Student: The target is an Xre family transcriptional regulator from Weissella: MARTWNEITADYRSNANPETMLIVDALTELVVRRIDLGLTQAEVAKRANVPQSTIARIESLNKGLPSLKSLVKYANAVEIDLRLALIPFEDEAKN

The starting minibinder is: MFLEFINNLKDAVTNGDIPKSFTRREIIRLIFYMKGFGEESDIKDAIELLKAIFKRFPEATEELRKDAEKTGDELLLDIFEEVAEALDQ

Computed backbone of the complex, before any changes:
């Protein structure tokens, strides 16, 4: 049976490496925000007080996953309050 | 498997089993899926998927291309060049 785009993505997300999935989602939203603000990578770097090459590396993912510290710096530079949501898997509190 | 994921997405685009609207956010997310999970051997299939997406959603694609040009986003611009070359077949 052919699956829809949403079914395919939901299945992949539920089985994917959670660290990588978190970073993919976070960077998607951070880059969308940067573009919405009309900011270059250099302008984000200036706001974050890091070299432009640091922003480029974060967005490229070529050298592995960025650190939480790097993501927080990026988020603040694009006016996003980065927060973590802790969501229980199965609502075990009700057994 | 990431390659299976990409191929299933290609099928969904071809068969019309994809949301009727597809914003630049979804294109950016797809690019980050490829960067986060993809390997060098997946590049050809990833480009074919992007080609299909760009053809199916030209307004979102053009909007993102203009934004990439405005902000000087080398990474996005390089992807657009590579896909454009693939479309010139």
């Amino acid at each position: 049976m052919a699956r829809t785009w949403n079914e395919i993505t939901a299945d992949y997300r539920s089985n994917a490496n959670p660290e990588t999935m978190l970073i993919v989602d976070a960077l998607t939203e951070l880059v969308v925000r940067r573009i919405d603000l009309g900011l270059t990578q250099a302008e984000v770097a200036k706001r974050a007080n890091v070299p432009q090459s640091t922003i480029a590396r974060i967005e490229s993912l070529n050298k592995g996953l960025p650190s939480l510290k790097s993501l927080v710096k990026y988020a603040n530079a694009v006016e996003i309050d980065l927060r973590l949501a802790l969501i229980p898997f199965e609502d075990e509190a009700k057994n | 498997m990431f390659l299976e994921f990409i191929n299933n997405l290609k099928d969904a685009v071809t068969n019309g089993d994809i949301p009727k609207s597809f914003t630049r956010r979804e294109i950016i997310r797809l690019i980050f899926y490829m960067k986060g999970f993809g390997e060098e051997s997946d590049i050809k299939d990833a480009i074919e998927l992007l080609k299909a997406i760009f053809k199916r959603f030209p307004e979102a694609t053009e909007e993102l291309r203009k934004d990439a040009e405005k902000t000087g986003d080398e990474l996005l611009l390089d992807i657009f060049e590579e896909v454009a070359e693939a479309l010139d077949q």

Where do they meet?

Tutor: Mostly along the target's helices. The binder's first helix and following loop face target Trp5, Ile8 and Tyr12, while its second helix covers the stretch from target Thr20 to Asp36. Every structure and binding outcome here is a computational prediction, not a measurement.

Student: The first trial makes Asp17→Asn and Gly72→Lys in the binder's loops. Asp17 has a backbone hydrogen bond with target Trp5, and Gly72 has no steady contact. What happens?

Tutor: The pair is predicted to strengthen binding, giving a new running best. Asn17 keeps that bond and adds target Thr4, Lys72 reaches target Thr40, and binder Lys35 bonds to target Glu59's backbone. Either substitution could be responsible.

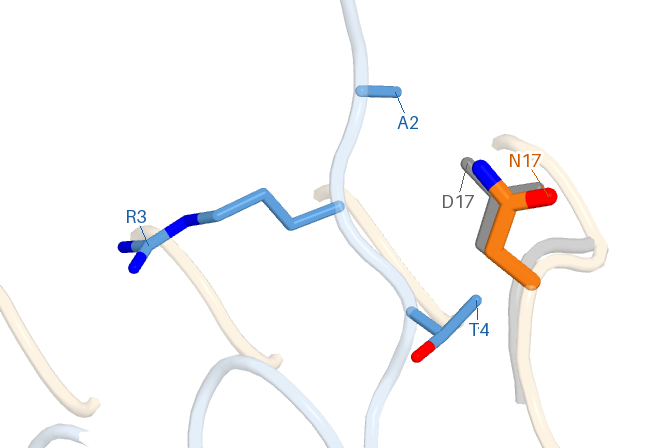
Asp17→Asn near target Ala2, Arg3 and Thr4, with the old side chain gray, the new orange and target residues blue. Here and below, any dashes link polar atoms that lie close in one sampled model; the text goes by what most predictions agree on, which may be fewer bonds.

Student: What about Phe22→Met and Ile28→Val? Phe22 rests on target Trp5, and Ile28 on target Thr28, Val31 and Val32.

Tutor: Predicted binding is essentially unchanged, so neither is kept. Met22 still meets Trp5, and Val28 gives up only Val31. Both remain hydrophobic, which may explain the tolerance.

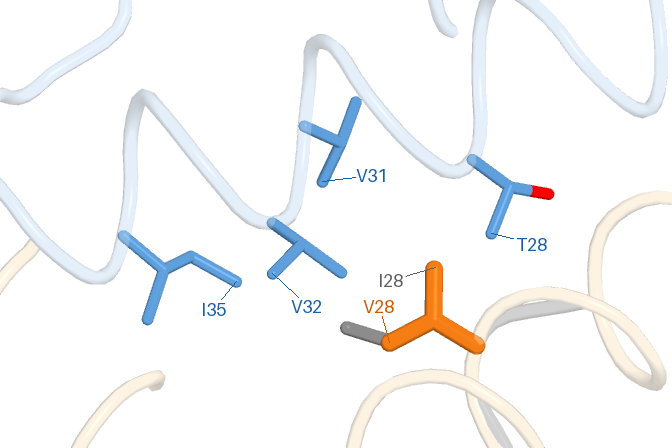
Ile28→Val beside target Thr28, Val31, Val32 and Ile35.

Student: Next come Phe32→Leu and Asp67→Glu. Phe32 spans target Val24, Leu27, Thr28, Val31 and Glu59, and Asp67 touches target Ile35.

Tutor: This design is predicted to bind worse and is dropped. Glu67 still touches Ile35, but Leu32 retains only Leu27 and Thr28. Leucine probably cannot cover this largely nonpolar patch as the ring does.

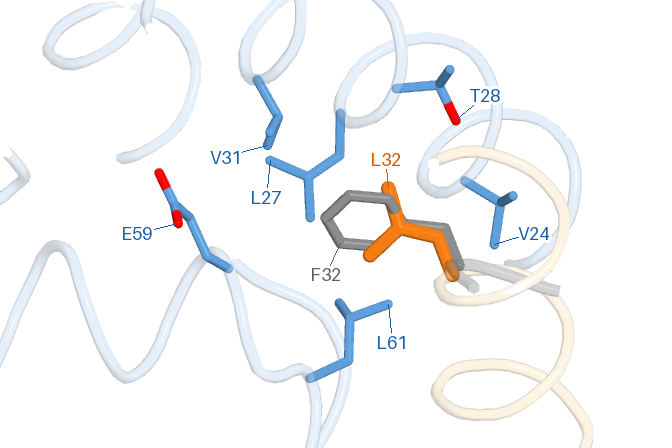
Phe32→Leu among target Val24, Leu27, Thr28, Val31, Glu59 and Leu61.

Student: Suppose Arg29→Tyr and Gly36→Ala accompany the reversals Asn17→Asp and Lys72→Gly. Arg29 forms salt bridges with target Asp25 and Glu29, while Gly36 only grazes the target.

Tutor: Predicted binding is far weaker, and the running best stands. Tyr29 lies against target Trp5 and hydrogen-bonds to Glu29, and Ala36 meets target Val24. Losing the positive charge beside two acids is a plausible cause, but the earlier gain is also undone.

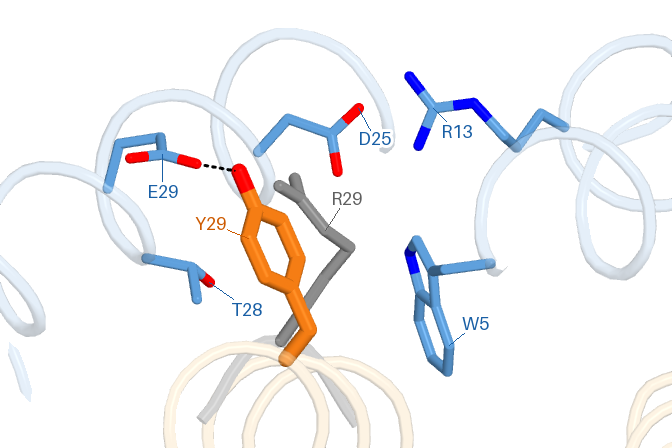
Arg29→Tyr with target Trp5, Arg13, Asp25, Thr28 and Glu29.

Student: And Ile43→Leu, Asp67→Glu and Leu75→Ile? Of these, only Asp67 steadily touches the target in the running best, at Ile35.

Tutor: The set is computed to be roughly neutral and is left behind. Ile75 reaches target Ser60, and Glu67 stays on Ile35. Glu67 seems tolerated, pointing to Phe32→Leu as the earlier liability.

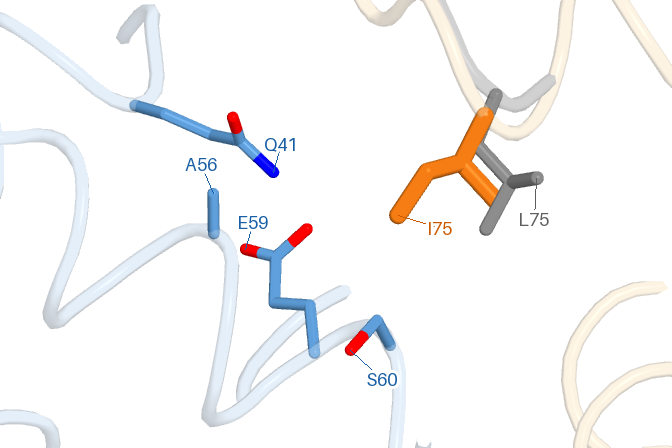
Leu75→Ile near target Gln41, Ala56, Glu59 and Ser60.

Student: How do Phe2→Gln and Arg29→Lys fare? Phe2 brushes target Tyr12, and Arg29 bridges the two acids.

Tutor: They are computed to be strongly unfavorable, so both are discarded. Gln2 still brushes Tyr12, but Lys29 touches target Thr28 with neither salt bridge. Charge alone may not replace arginine's reach and branched tip, though Gln2 could contribute.

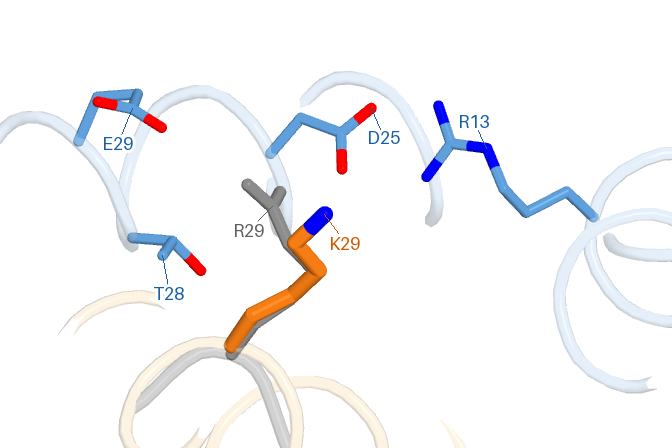
Arg29→Lys beside target Arg13, Asp25, Thr28 and Glu29.

Student: Now Arg29→Lys comes with Leu9→Phe, Asn17→Glu and Thr71→Glu. Leu9 contacts target Trp5 and Ile8, Asn17 target Thr4 and Trp5, and Thr71 target Gly38 and Leu39.

Tutor: The combination is predicted to weaken binding greatly and is rejected. Glu17 and Glu71 pair with target Arg3 and Arg34, yet Lys29 bridges only to Glu29, and binder Val13, Ile18 and Pro19 leave target Trp5. The new salt bridges apparently cannot offset such losses.

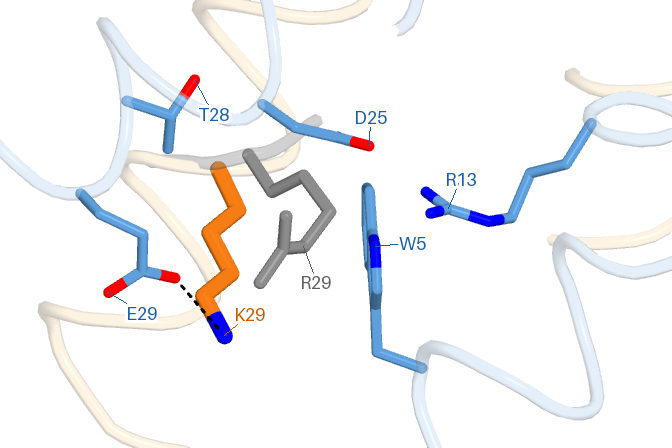
Arg29→Lys with target Trp5, Arg13, Asp25, Thr28 and Glu29.

Student: Take Phe5→Leu with Arg24→Trp. Phe5 sits against target Ile8, Thr9 and Tyr12, and Arg24 pairs with target Asp36.

Tutor: The result is predicted to bind much worse and is not kept. The binder shifts, Leu5 has no steady contact, and Trp24 lies on target Val32, Ile35 and Asp36 without a salt bridge. Either the lost ring or the lost charge might unseat it.

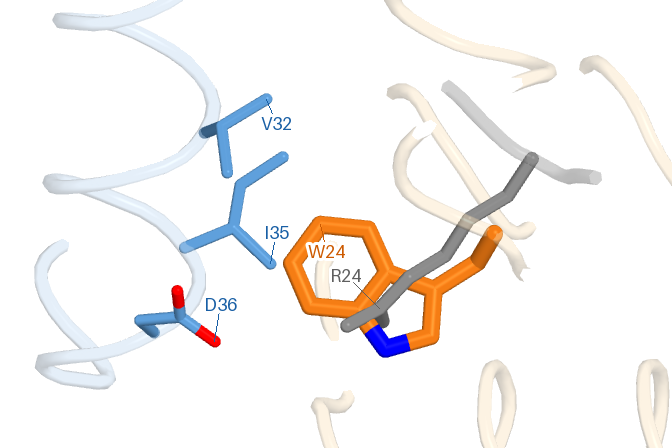
Arg24→Trp beside target Val32, Ile35 and Asp36.

Student: What of Phe5→Tyr, Asn17→Ser, Pro19→Tyr and Lys35→Glu? Phe5 touches target Ile8, Thr9 and Tyr12, Asn17 and Pro19 meet target Trp5, and Lys35 contacts target Glu59 and Leu61.

Tutor: Predicted binding is much weaker, so none carries forward. Tyr5 loses Ile8, while Ser17 and Tyr19 bond through their backbones to target Arg3 and leave Trp5. Glu35 also puts an acid near target Glu59. Any of these could hurt.

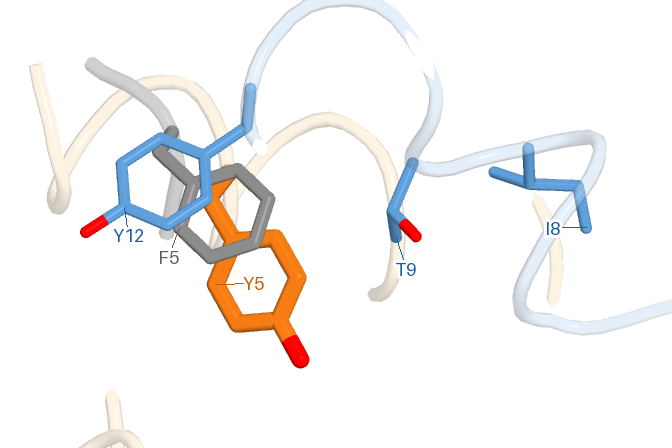
Phe5→Tyr against target Ile8, Thr9 and Tyr12.

Student: Consider Leu9→Val, Asn17→Gln, Tyr33→Gln and Asp67→Val. Leu9 and Asn17 flank target Trp5, and Asp67 meets target Ile35. Tyr33 contacts target Tyr12 and Met21 and hydrogen-bonds to target Arg13.

Tutor: Together they are computed to be highly unfavorable and are dropped. The binder's placement is too uncertain to describe new contacts, so blaming the loss of Tyr33's ring is only a guess.

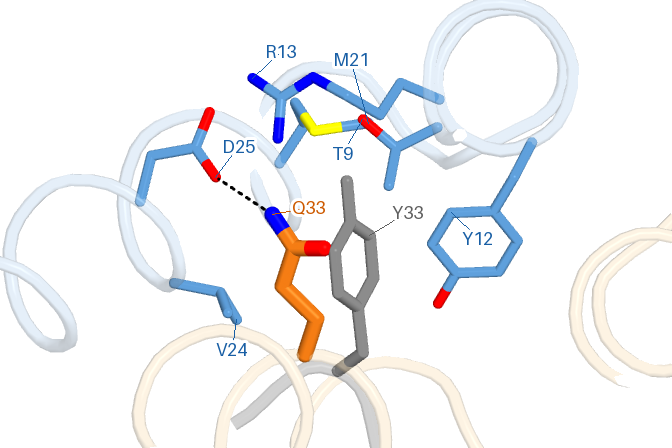
Tyr33→Gln with target Thr9, Tyr12, Arg13, Met21, Val24 and Asp25.

Student: Then there are Arg24→Lys, Lys35→Leu and Glu74→Pro. Arg24 pairs with target Asp36, Lys35 contacts target Glu59 and Leu61, and Glu74 has no steady partner.

Tutor: Predicted binding is stronger, and this becomes the running best. Lys24 preserves the salt bridge, Leu35 meets target Ser60, and Pro74 touches target Gln41. Proline may also steady the start of the binder's fifth helix, but no substitution is isolated.

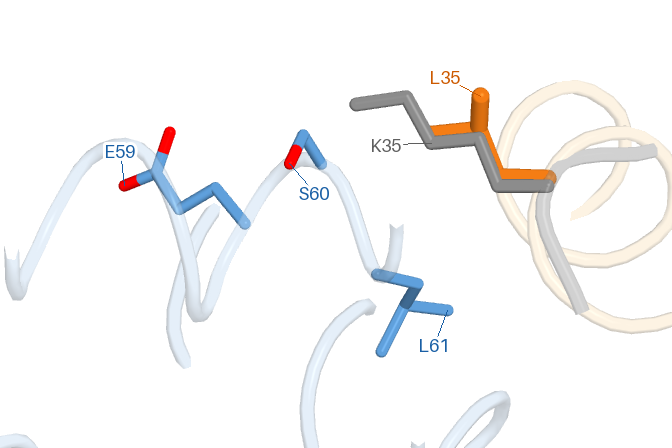
Lys35→Leu near target Glu59, Ser60 and Leu61.

Student: How about Asn8→Asp, Asn15→Leu, Ile53→Val and Lys70→Ile? Asn8 touches target Ile8, Asn15 grazes target Ala2, Ile53 meets target Trp5, and Lys70 has no steady contact.

Tutor: The design is predicted to bind about equally well, so the running best stays. Asp8 adds a salt bridge with target Arg3, Val53 keeps Trp5, and Leu15 and Ile70 only skim the target. An extra bridge evidently guarantees no gain.

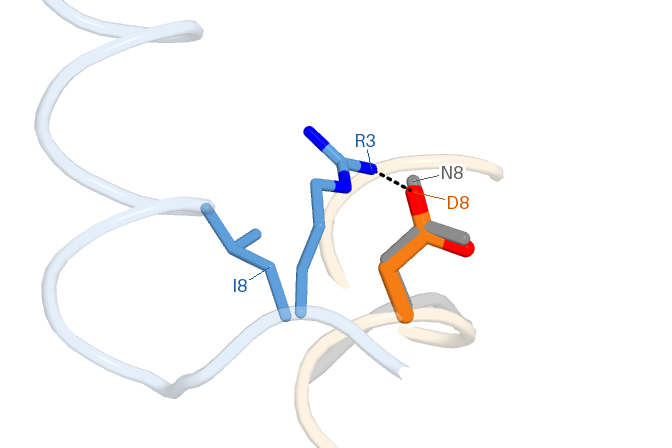
Asn8→Asp beside target Arg3 and Ile8.

Student: What if Asn8→Asp joins Phe57→Lys, Leu75→Ile and Ile79→Val? Only Asn8 has a steady contact, with target Ile8.

Tutor: This set is computed to be favorable and becomes the running best. Asp8 pairs with target Arg3, and Ile75 rests on target Glu59 and Ser60. Both also appear in neutral trials, and Lys57 and Val79 have no steady target contact, so contacts alone do not explain the gain.

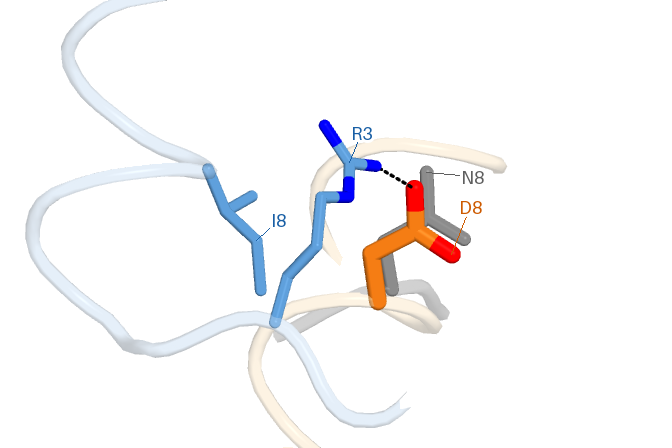
Asn8→Asp with target Arg3 and Ile8.

Student: Next are Leu9→Asp, Arg25→Trp and Phe37→Lys. Leu9 contacts target Trp5 and Ile8, and Arg25 pairs with target Glu29. Phe37 nestles among target Tyr12, Ala16, Thr20, Met21 and Val24.

Tutor: They are predicted to weaken binding sharply and are discarded. The binder moves, Asp9 loses contact, Lys37 keeps only Tyr12, and Trp25 lies on target Val32, Ile35 and Asp36. Charges probably suit those nonpolar patches poorly, and a salt bridge disappears too.

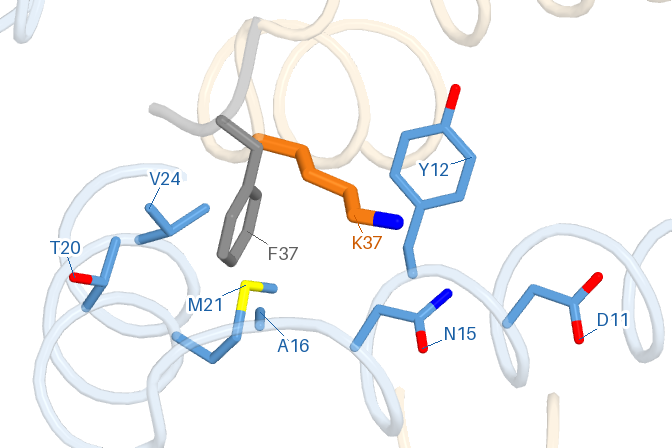
Phe37→Lys among target Asp11, Tyr12, Asn15, Ala16, Thr20, Met21 and Val24.

Student: And Val13→Ala with Pro19→Ile? Both original residues press against target Trp5.

Tutor: That design is predicted to bind far worse and is set aside. Neither new residue holds a target contact, and binder Phe5 and Asp8 lose target Ile8. Valine's bulk and proline's rigidity may together shape the tryptophan's cradle.

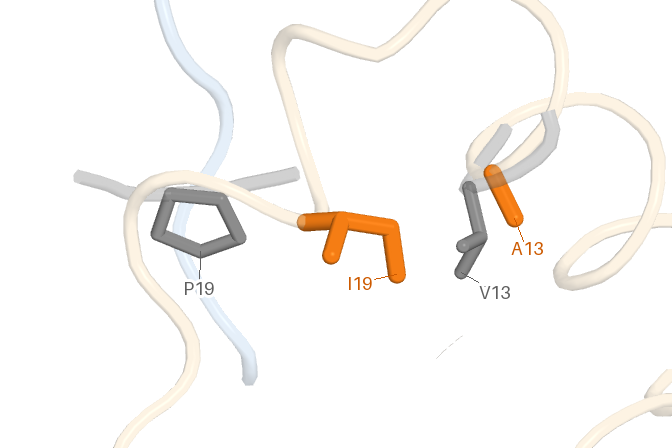
Pro19→Ile and Val13→Ala, with the old binder overlaid on the new pose.

Student: What do Glu26→Asn and Asp73→Trp do? Glu26 has no steady contact, and Asp73 pairs with target Arg34 while lying near target Glu59.

Tutor: Predicted binding is weaker, so neither is adopted. Asn26 grazes target Trp5, and Trp73 lies on target Val31 and Ile35. That packing may not repay the lost salt bridge, and binder Tyr33 also loses its bond to target Arg13.

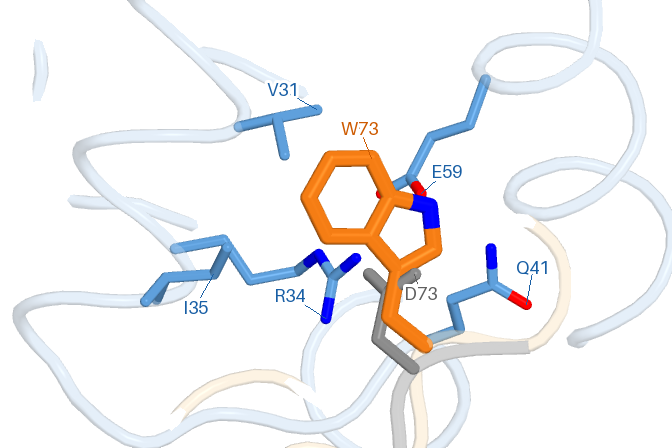
Asp73→Trp near target Val31, Arg34, Ile35, Gln41 and Glu59.

Student: Which design is best overall?

Tutor: The one carrying Asn8→Asp, Asp17→Asn, Arg24→Lys, Lys35→Leu, Phe57→Lys, Gly72→Lys, Glu74→Pro, Leu75→Ile and Ile79→Val. It has a confidently modelled interface and is predicted to bind far better than the start.

Its sequence is: MFLEFINDLKDAVTNGNIPKSFTKREIIRLIFYMLGFGEESDIKDAIELLKAIFKRKPEATEELRKDAEKTKDPILLDVFEEVAEALDQ

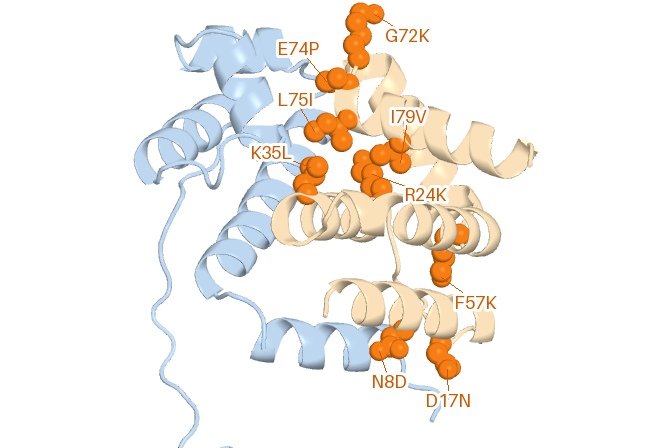
The final complex, with the target pale blue, the binder pale orange and side chains differing from the start as orange spheres.

Student: So what does this target want?

Tutor: The predictions favor a nonpolar cradle for target Trp5, including binder Leu9, Val13 and Pro19, and aromatic rings at binder positions 5, 32, 33 and 37 over the surface from target Ile8 to Val31. They favor binder Arg29 facing target Asp25 and Glu29, positive charges at binder 24 and 25, and binder Asp73 facing target Arg34. Gains come with substitutions around the rim, though always in combination. The predictions argue against shrinking the central rings, putting charges on the nonpolar patches, or trading salt bridges for tryptophan.